The starting design was a 73-residue minibinder with three helices, modelled against an IPT/TIG domain-containing protein from a Deltaproteobacteria bacterium.

Target sequence: MIRAGVSAMLGIASVTLASCTDDGGPRLHAATPASSVAGGMTVLTGTRLCGESGNCATAGGAVRIGLDDAVQANITMYSDTSAEIRIPTVTPVGPTSIVLTVNEKASNTLAFEILPP

Starting design: QSRRERIRLLRQEIRWLQQMLERMEAERRAAAARGMDEEAMNRAFPFGNFARQERNMRRQLRRYQRELRRLLQ

Predicted structure:
């Protein structure tokens, strides 16, 4: 038990830090709609989208779509729990991902799809 | 996907950014005429920090204009 407990404690400590770790960064829960054409819009819902302070007037949230050659979407409505974004016309079609970064902390990766026109 | 299509999309995106930046400049002038300082402006605008968003959009615009020029050579 102690040796398994020590491994479980290290794993529990690591898992606890990993599973319960809260670095104050943003989280994305969903995009509504979960797909859109380039040039279209979607609403991202989540928590701490304006950072740990929740002060959107001082936050500099940035939304990027894609992994490698990501494009920056434009935030057109911004609160700590939601961000309406406009998708640039130059965004590649197909499955992609969305990440919101605020105060140098990145959100989880949110699956999304750019539809053909 | 084609070069012609990419040029068309870039022109659309550049136009959108230019129009939005023009609207943001008009909003800044209107706020200044009302005596609002930067903090008050940031609280009043729905997309967060006004200056930061404007700076980000100008950076996007410069990138797309450079790409467009490259494709047109």

The binder's first helix lay against target residues Arg86 to Val90, the loop after its second helix met target Ala57 and the strand around Thr76, and its third helix reached target Gly60, Gln72 and Asn74. All structures and binding effects here are model predictions, and experiments might show otherwise. Each design was made from, and compared with, the best binder so far, termed the template.

The first design combined F47S and N49V in the loop, where Phe47 had packed against target Thr76 and Asn49 had hydrogen-bonded to the backbone of target Ala57. Predicted affinity worsened. Ser47 only grazed target Ala57, Val49 rested on target Tyr78, and binder Pro46 lost its backbone hydrogen bond to that tyrosine. The smaller and less polar replacements, respectively, may have unsettled the loop.

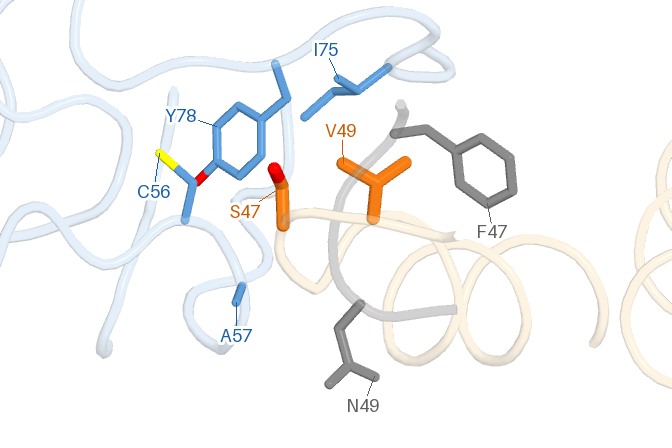
F47S and N49V near target Ala57 and Tyr78, with the old binder overlaid on the new pose (old side chains gray, new orange, target blue). These views use one predicted model apiece and draw its polar contacts as dashes; the text follows the consensus of the predictions, so the two can differ.

L10F and E13Q altered the first helix. Leu10 had contacted target Val90, while Glu13 had formed a salt bridge with target Arg86, packed against Pro88 and hydrogen-bonded to Thr89. Computed affinity fell sharply, and the binder could not be placed reliably. Glutamine lacks the charge for a salt bridge, although the bulkier phenylalanine may also have contributed.

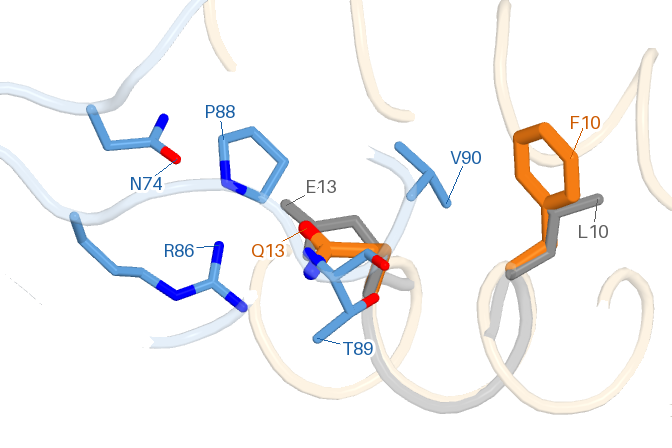
L10F and E13Q overlaid on the template pose, near target Arg86, Thr89 and Val90.

F47M replaced the ring against target Thr76, and Q53S shortened a third-helix residue that brushed target Gly61 and Ile75. The pair neither helped nor hurt predicted binding appreciably, and the template was retained. Met47 still packed against the threonine, whereas Ser53 made no persistent contact, suggesting that a sizeable nonpolar side chain could stand in for the ring.

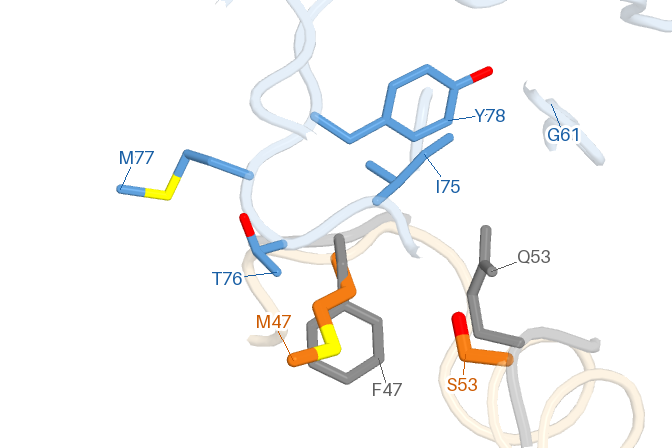
F47M and Q53S near target Gly61, Ile75 and Thr76.

E13L, at the salt bridge to target Arg86, was paired with R52I, at a third-helix residue lying against target Gly60. Modelled affinity worsened greatly, and no dependable pose emerged. Leucine offers neither the charge nor the hydrogen bonds of glutamate, a plausible cause, though R52I was not tested separately.

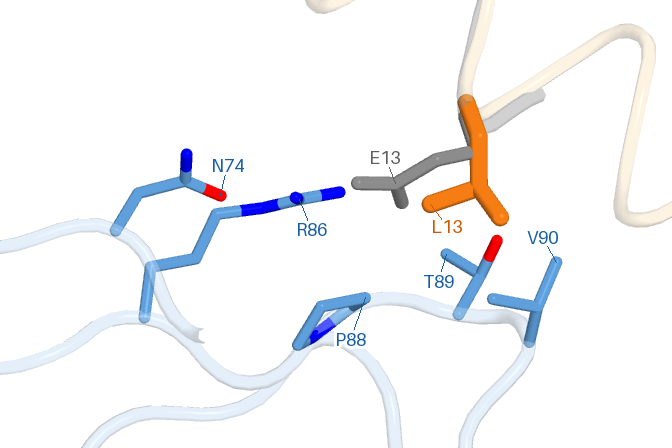
E13L overlaid on the template pose, near target Arg86 and Thr89.

The next design carried P46T and Q60K. Pro46 had contacted target Met77 and Tyr78, and Gln60 of the third helix had hydrogen-bonded to target Gln72 and Asn74. Expected affinity dropped far below the template's, with the binder's position unresolved. Losing proline may have loosened the loop, or lysine may have suited this polar patch poorly.

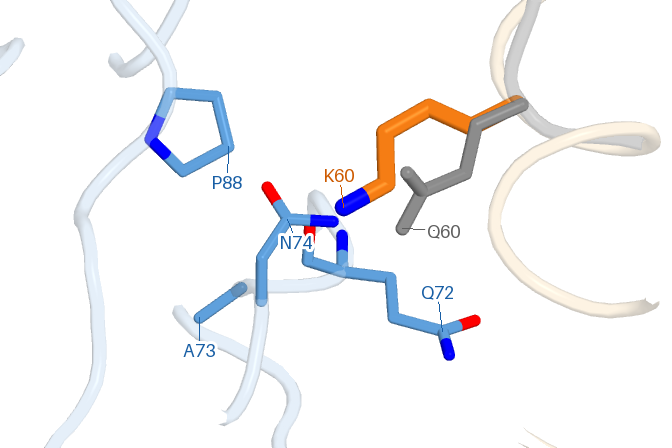
Q60K overlaid on the template pose, near target Gln72 and Asn74.

R6L and W16R were evaluated in the first helix, where Arg6 had hydrogen-bonded to the backbone of target Val90 and Trp16 had covered target Asn74 and Arg86. They hurt predicted binding. Leu6 made no lasting contact, and Arg16 touched target Thr89 but brought its positive charge close to Arg86. Repulsion probably outweighed a new contact between binder Met20 and target Asn74.

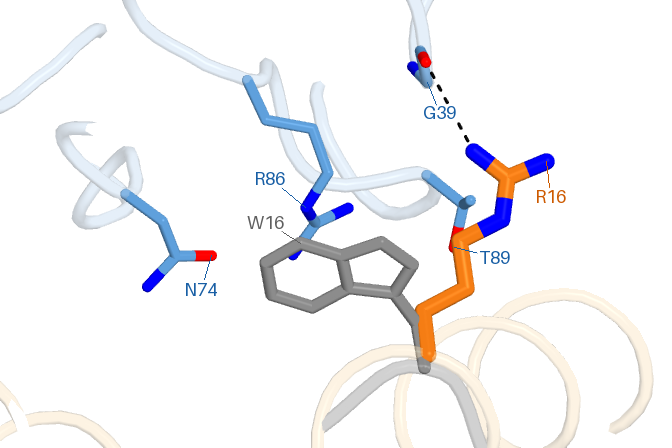
W16R near target Asn74, Arg86 and Thr89.

L9F enlarged a first-helix residue that met target Thr89 through packing and a backbone hydrogen bond, while R43S shortened a second-helix residue that scarcely reached target Ala57. Predicted affinity was much worse, and the model found no convincing arrangement. Because Arg43 was peripheral, crowding by the new ring seemed the likelier cause.

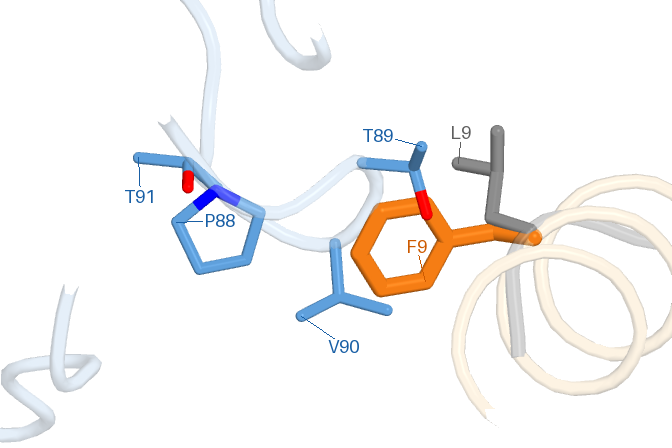
L9F overlaid on the template pose, near target Thr89 and Val90.

R6I replaced the arginine bonded to target Val90, and E13Q again neutralised the partner of target Arg86. Computed affinity fell steeply, leaving the pose uncertain. Neither replacement could reproduce the original polar interactions in full, which may explain the loss.

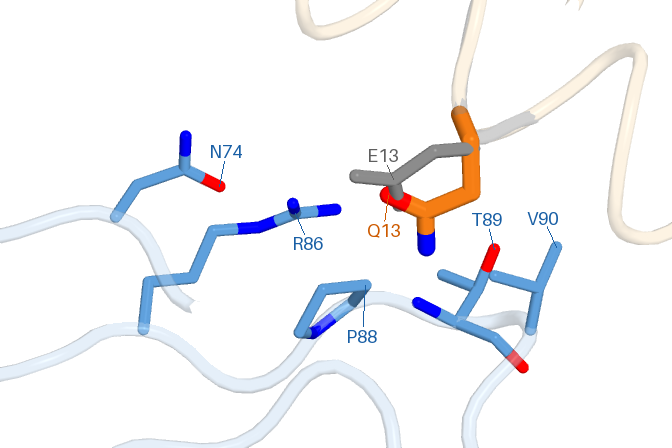
E13Q overlaid on the template pose, near target Arg86 and Thr89.

R6I was then combined with L10A, changing two residues that had rested on target Val90. This hurt modelled binding. Ile6 had no stable contact and Ala10 hardly reached the valine, which was probably left less well covered. Since R6I was compatible with a defined pose here, E13Q was the likelier source of the preceding, larger loss.

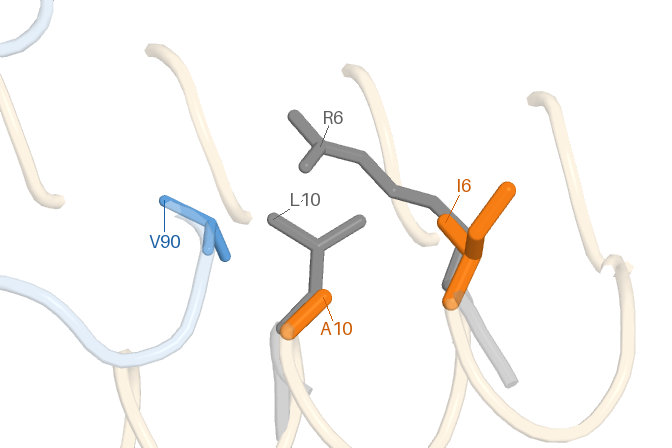
R6I and L10A near target Val90.

R52H and Q60D altered the third helix, where Arg52 had lain against target Gly60 and Gln60 had bonded to target Gln72 and Asn74. Predicted affinity improved, and this design became the template. His52 kept the packing and added hydrogen bonds to the backbone of target Gly60 and Gly61, while Asp60 only skimmed target Gln72. Elsewhere, binder Glu13 gained contact with target Val90, and binder Asn56 with target Gln72. Glycine leaves its backbone accessible, which may have suited a compact polar ring, but neither substitution was isolated.

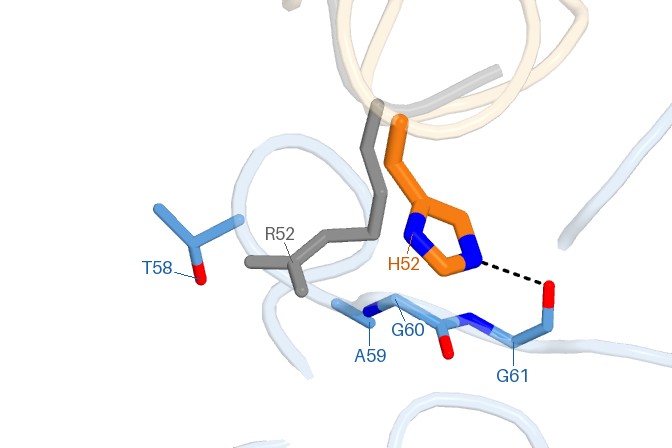
R52H near target Gly60 and Gly61.

On this template, L10N placed a polar group at the contact with target Val90, and E13M replaced the glutamate engaging target Arg86 and Thr89. Expected affinity fell heavily, and no reliable complex was obtained. Both changes plausibly mismatched their surroundings, with an amide facing a nonpolar residue and a nonpolar chain facing a charge.

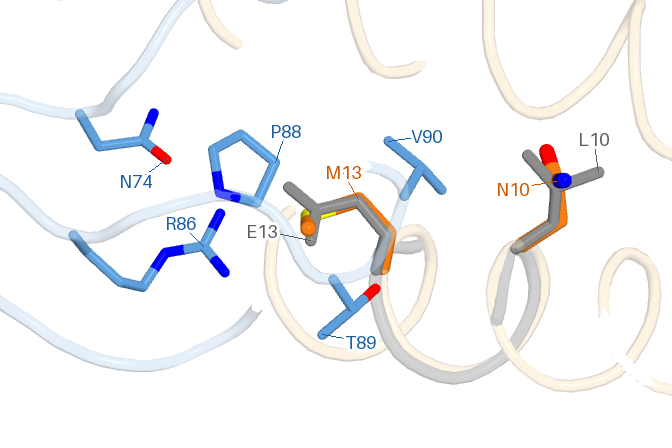
L10N and E13M overlaid on the template pose, near target Arg86, Thr89 and Val90.

P46I was assessed with Y64F. Pro46 had shared a backbone hydrogen bond with target Tyr78, and Tyr64 of the third helix had packed against target Val90. The pair hurt predicted binding. Both interactions nevertheless survived, while binder Gln12 gained contact with target Thr89 and binder Asn49 bonded to target Ala57. The contacts therefore did not explain the decline.

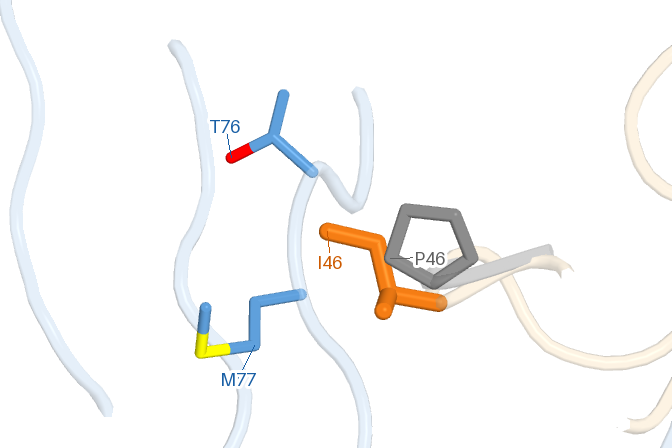
P46I near target Thr76 and Met77.

L10F was next joined with E13M, again at the residues facing target Val90 and Arg86. Modelled affinity was far worse, with no well-defined placement. Such losses had accompanied every replacement of Glu13, whatever the partner substitution, which pointed to a need for its carboxylate.

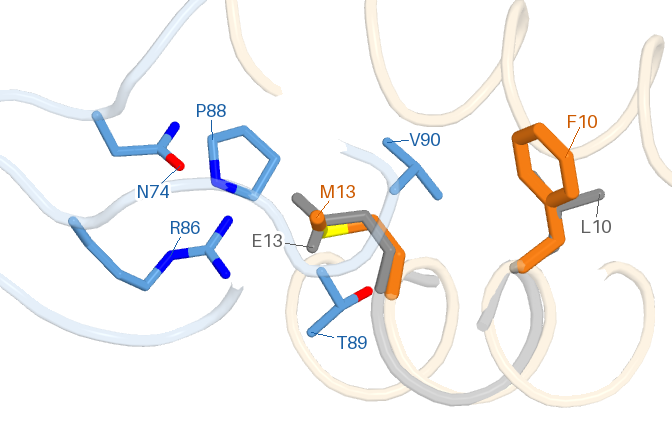
L10F and E13M overlaid on the template pose, near target Arg86, Thr89 and Val90.

L9F, at the backbone hydrogen bond to target Thr89, was combined with N49K, at a loop residue now only lightly touching target Cys56 to Ala59. Computed affinity declined sharply, and the binding mode could not be established. A similar result with two different partners implicated Phe9, perhaps too bulky for this close approach.

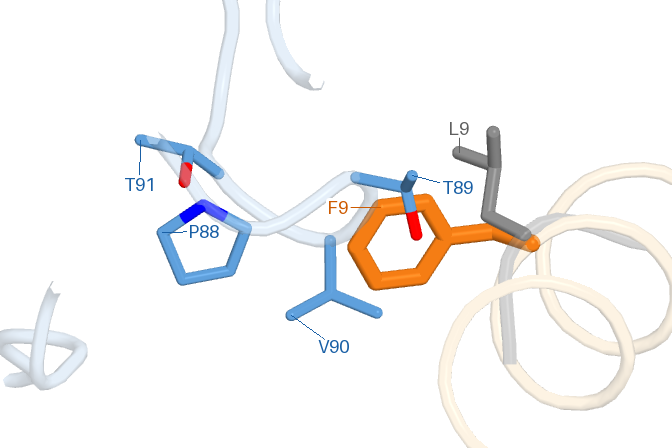
L9F overlaid on the template pose, near target Pro88 and Thr89.

N42S and F47Y were evaluated together. Asn42 of the second helix had packed and hydrogen-bonded against target Ala57, and Phe47 had contacted target Ile75 and Thr76. Predicted binding was essentially unchanged, so the template stood. Ser42 kept the packing without the hydrogen bond, Tyr47 stayed on target Thr76, and binder Asn49 gained contact with target Thr58. These small losses and gains may have balanced.

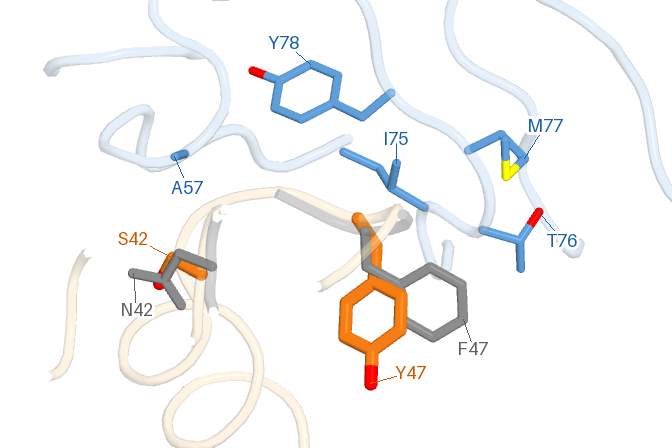
N42S and F47Y near target Ala57, Ile75 and Thr76.

Q12E changed a first-helix residue that grazed target Thr89, and F45L a loop residue with no consistent target contact. Predicted affinity improved, and both substitutions were carried forward. Neither new residue added a contact, but binder Asn49 gained a backbone hydrogen bond with target Cys56 and packed against Thr58. Meanwhile, binder Arg6 lost its hydrogen bond to target Val90, and binder Glu13 its packing there. The benefit may have been indirect, through a reseated loop or the added negative charge.

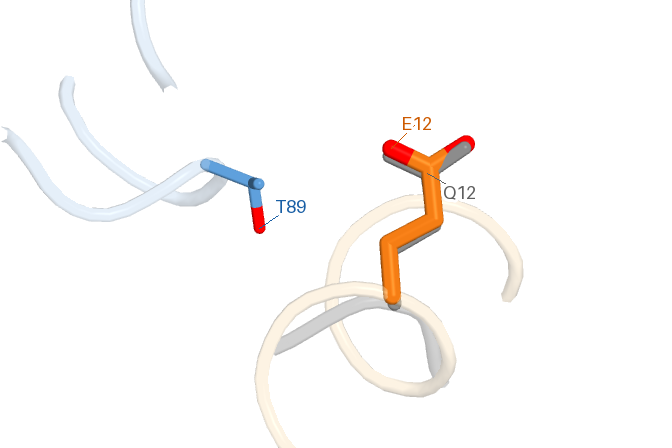
Q12E near target Thr89.

F47L replaced the ring on target Thr76, and G48V added a side chain where the loop passed lightly over target Cys56, Ala57 and Tyr78. Expected affinity fell far below the template's. Leu47 kept its contact and Val48 packed against those same target residues, but binder Asn49 lost its hydrogen bonds to target Cys56 and Thr58 and its packing on the latter. As position 47 had tolerated methionine and tyrosine, the branched valine more probably displaced the loop.

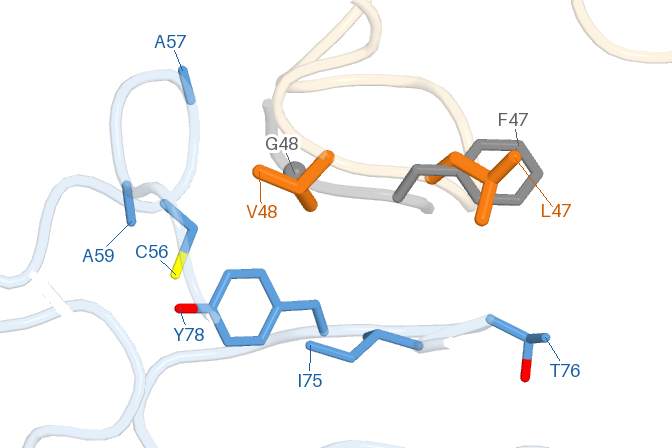
F47L and G48V near target Cys56, Ala57, Thr76 and Tyr78.

The best design overall carried Q12E, F45L, R52H and Q60D. Its predicted binding exceeded that of the starting design, and its interface was modelled with confidence.

Final design: QSRRERIRLLREEIRWLQQMLERMEAERRAAAARGMDEEAMNRALPFGNFAHQERNMRRDLRRYQRELRRLLQ

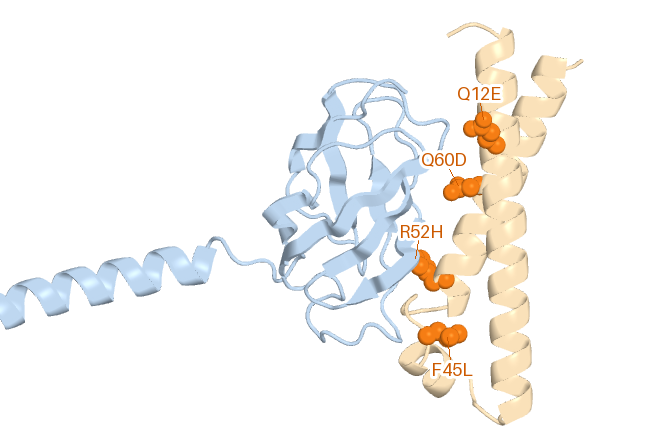
The final complex, with the target pale blue, the binder pale orange and the substituted side chains as orange spheres.

Although substitutions were always paired, the predictions most consistently favored glutamate at binder position 13, facing target Arg86 and Thr89. Around it, they favored leucine at 9 and 10, arginine at 6 and tyrosine at 64 against target Thr89 and Val90, with tryptophan at 16 over target Arg86. In the loop they favored Pro46, a large side chain such as phenylalanine, methionine or tyrosine at 47, Gly48, and Asn49 bonded to the target backbone, with Glu12 and Leu45 apparently helping indirectly as a pair. On the third helix they favored polar groups, with His52 at target Gly60 and Gly61 and Asp60 hydrogen-bonded to target Gln72 in the final model. They disfavored removing the charge at 13, placing a positive charge beside target Arg86, and adding bulk at 9 or 48.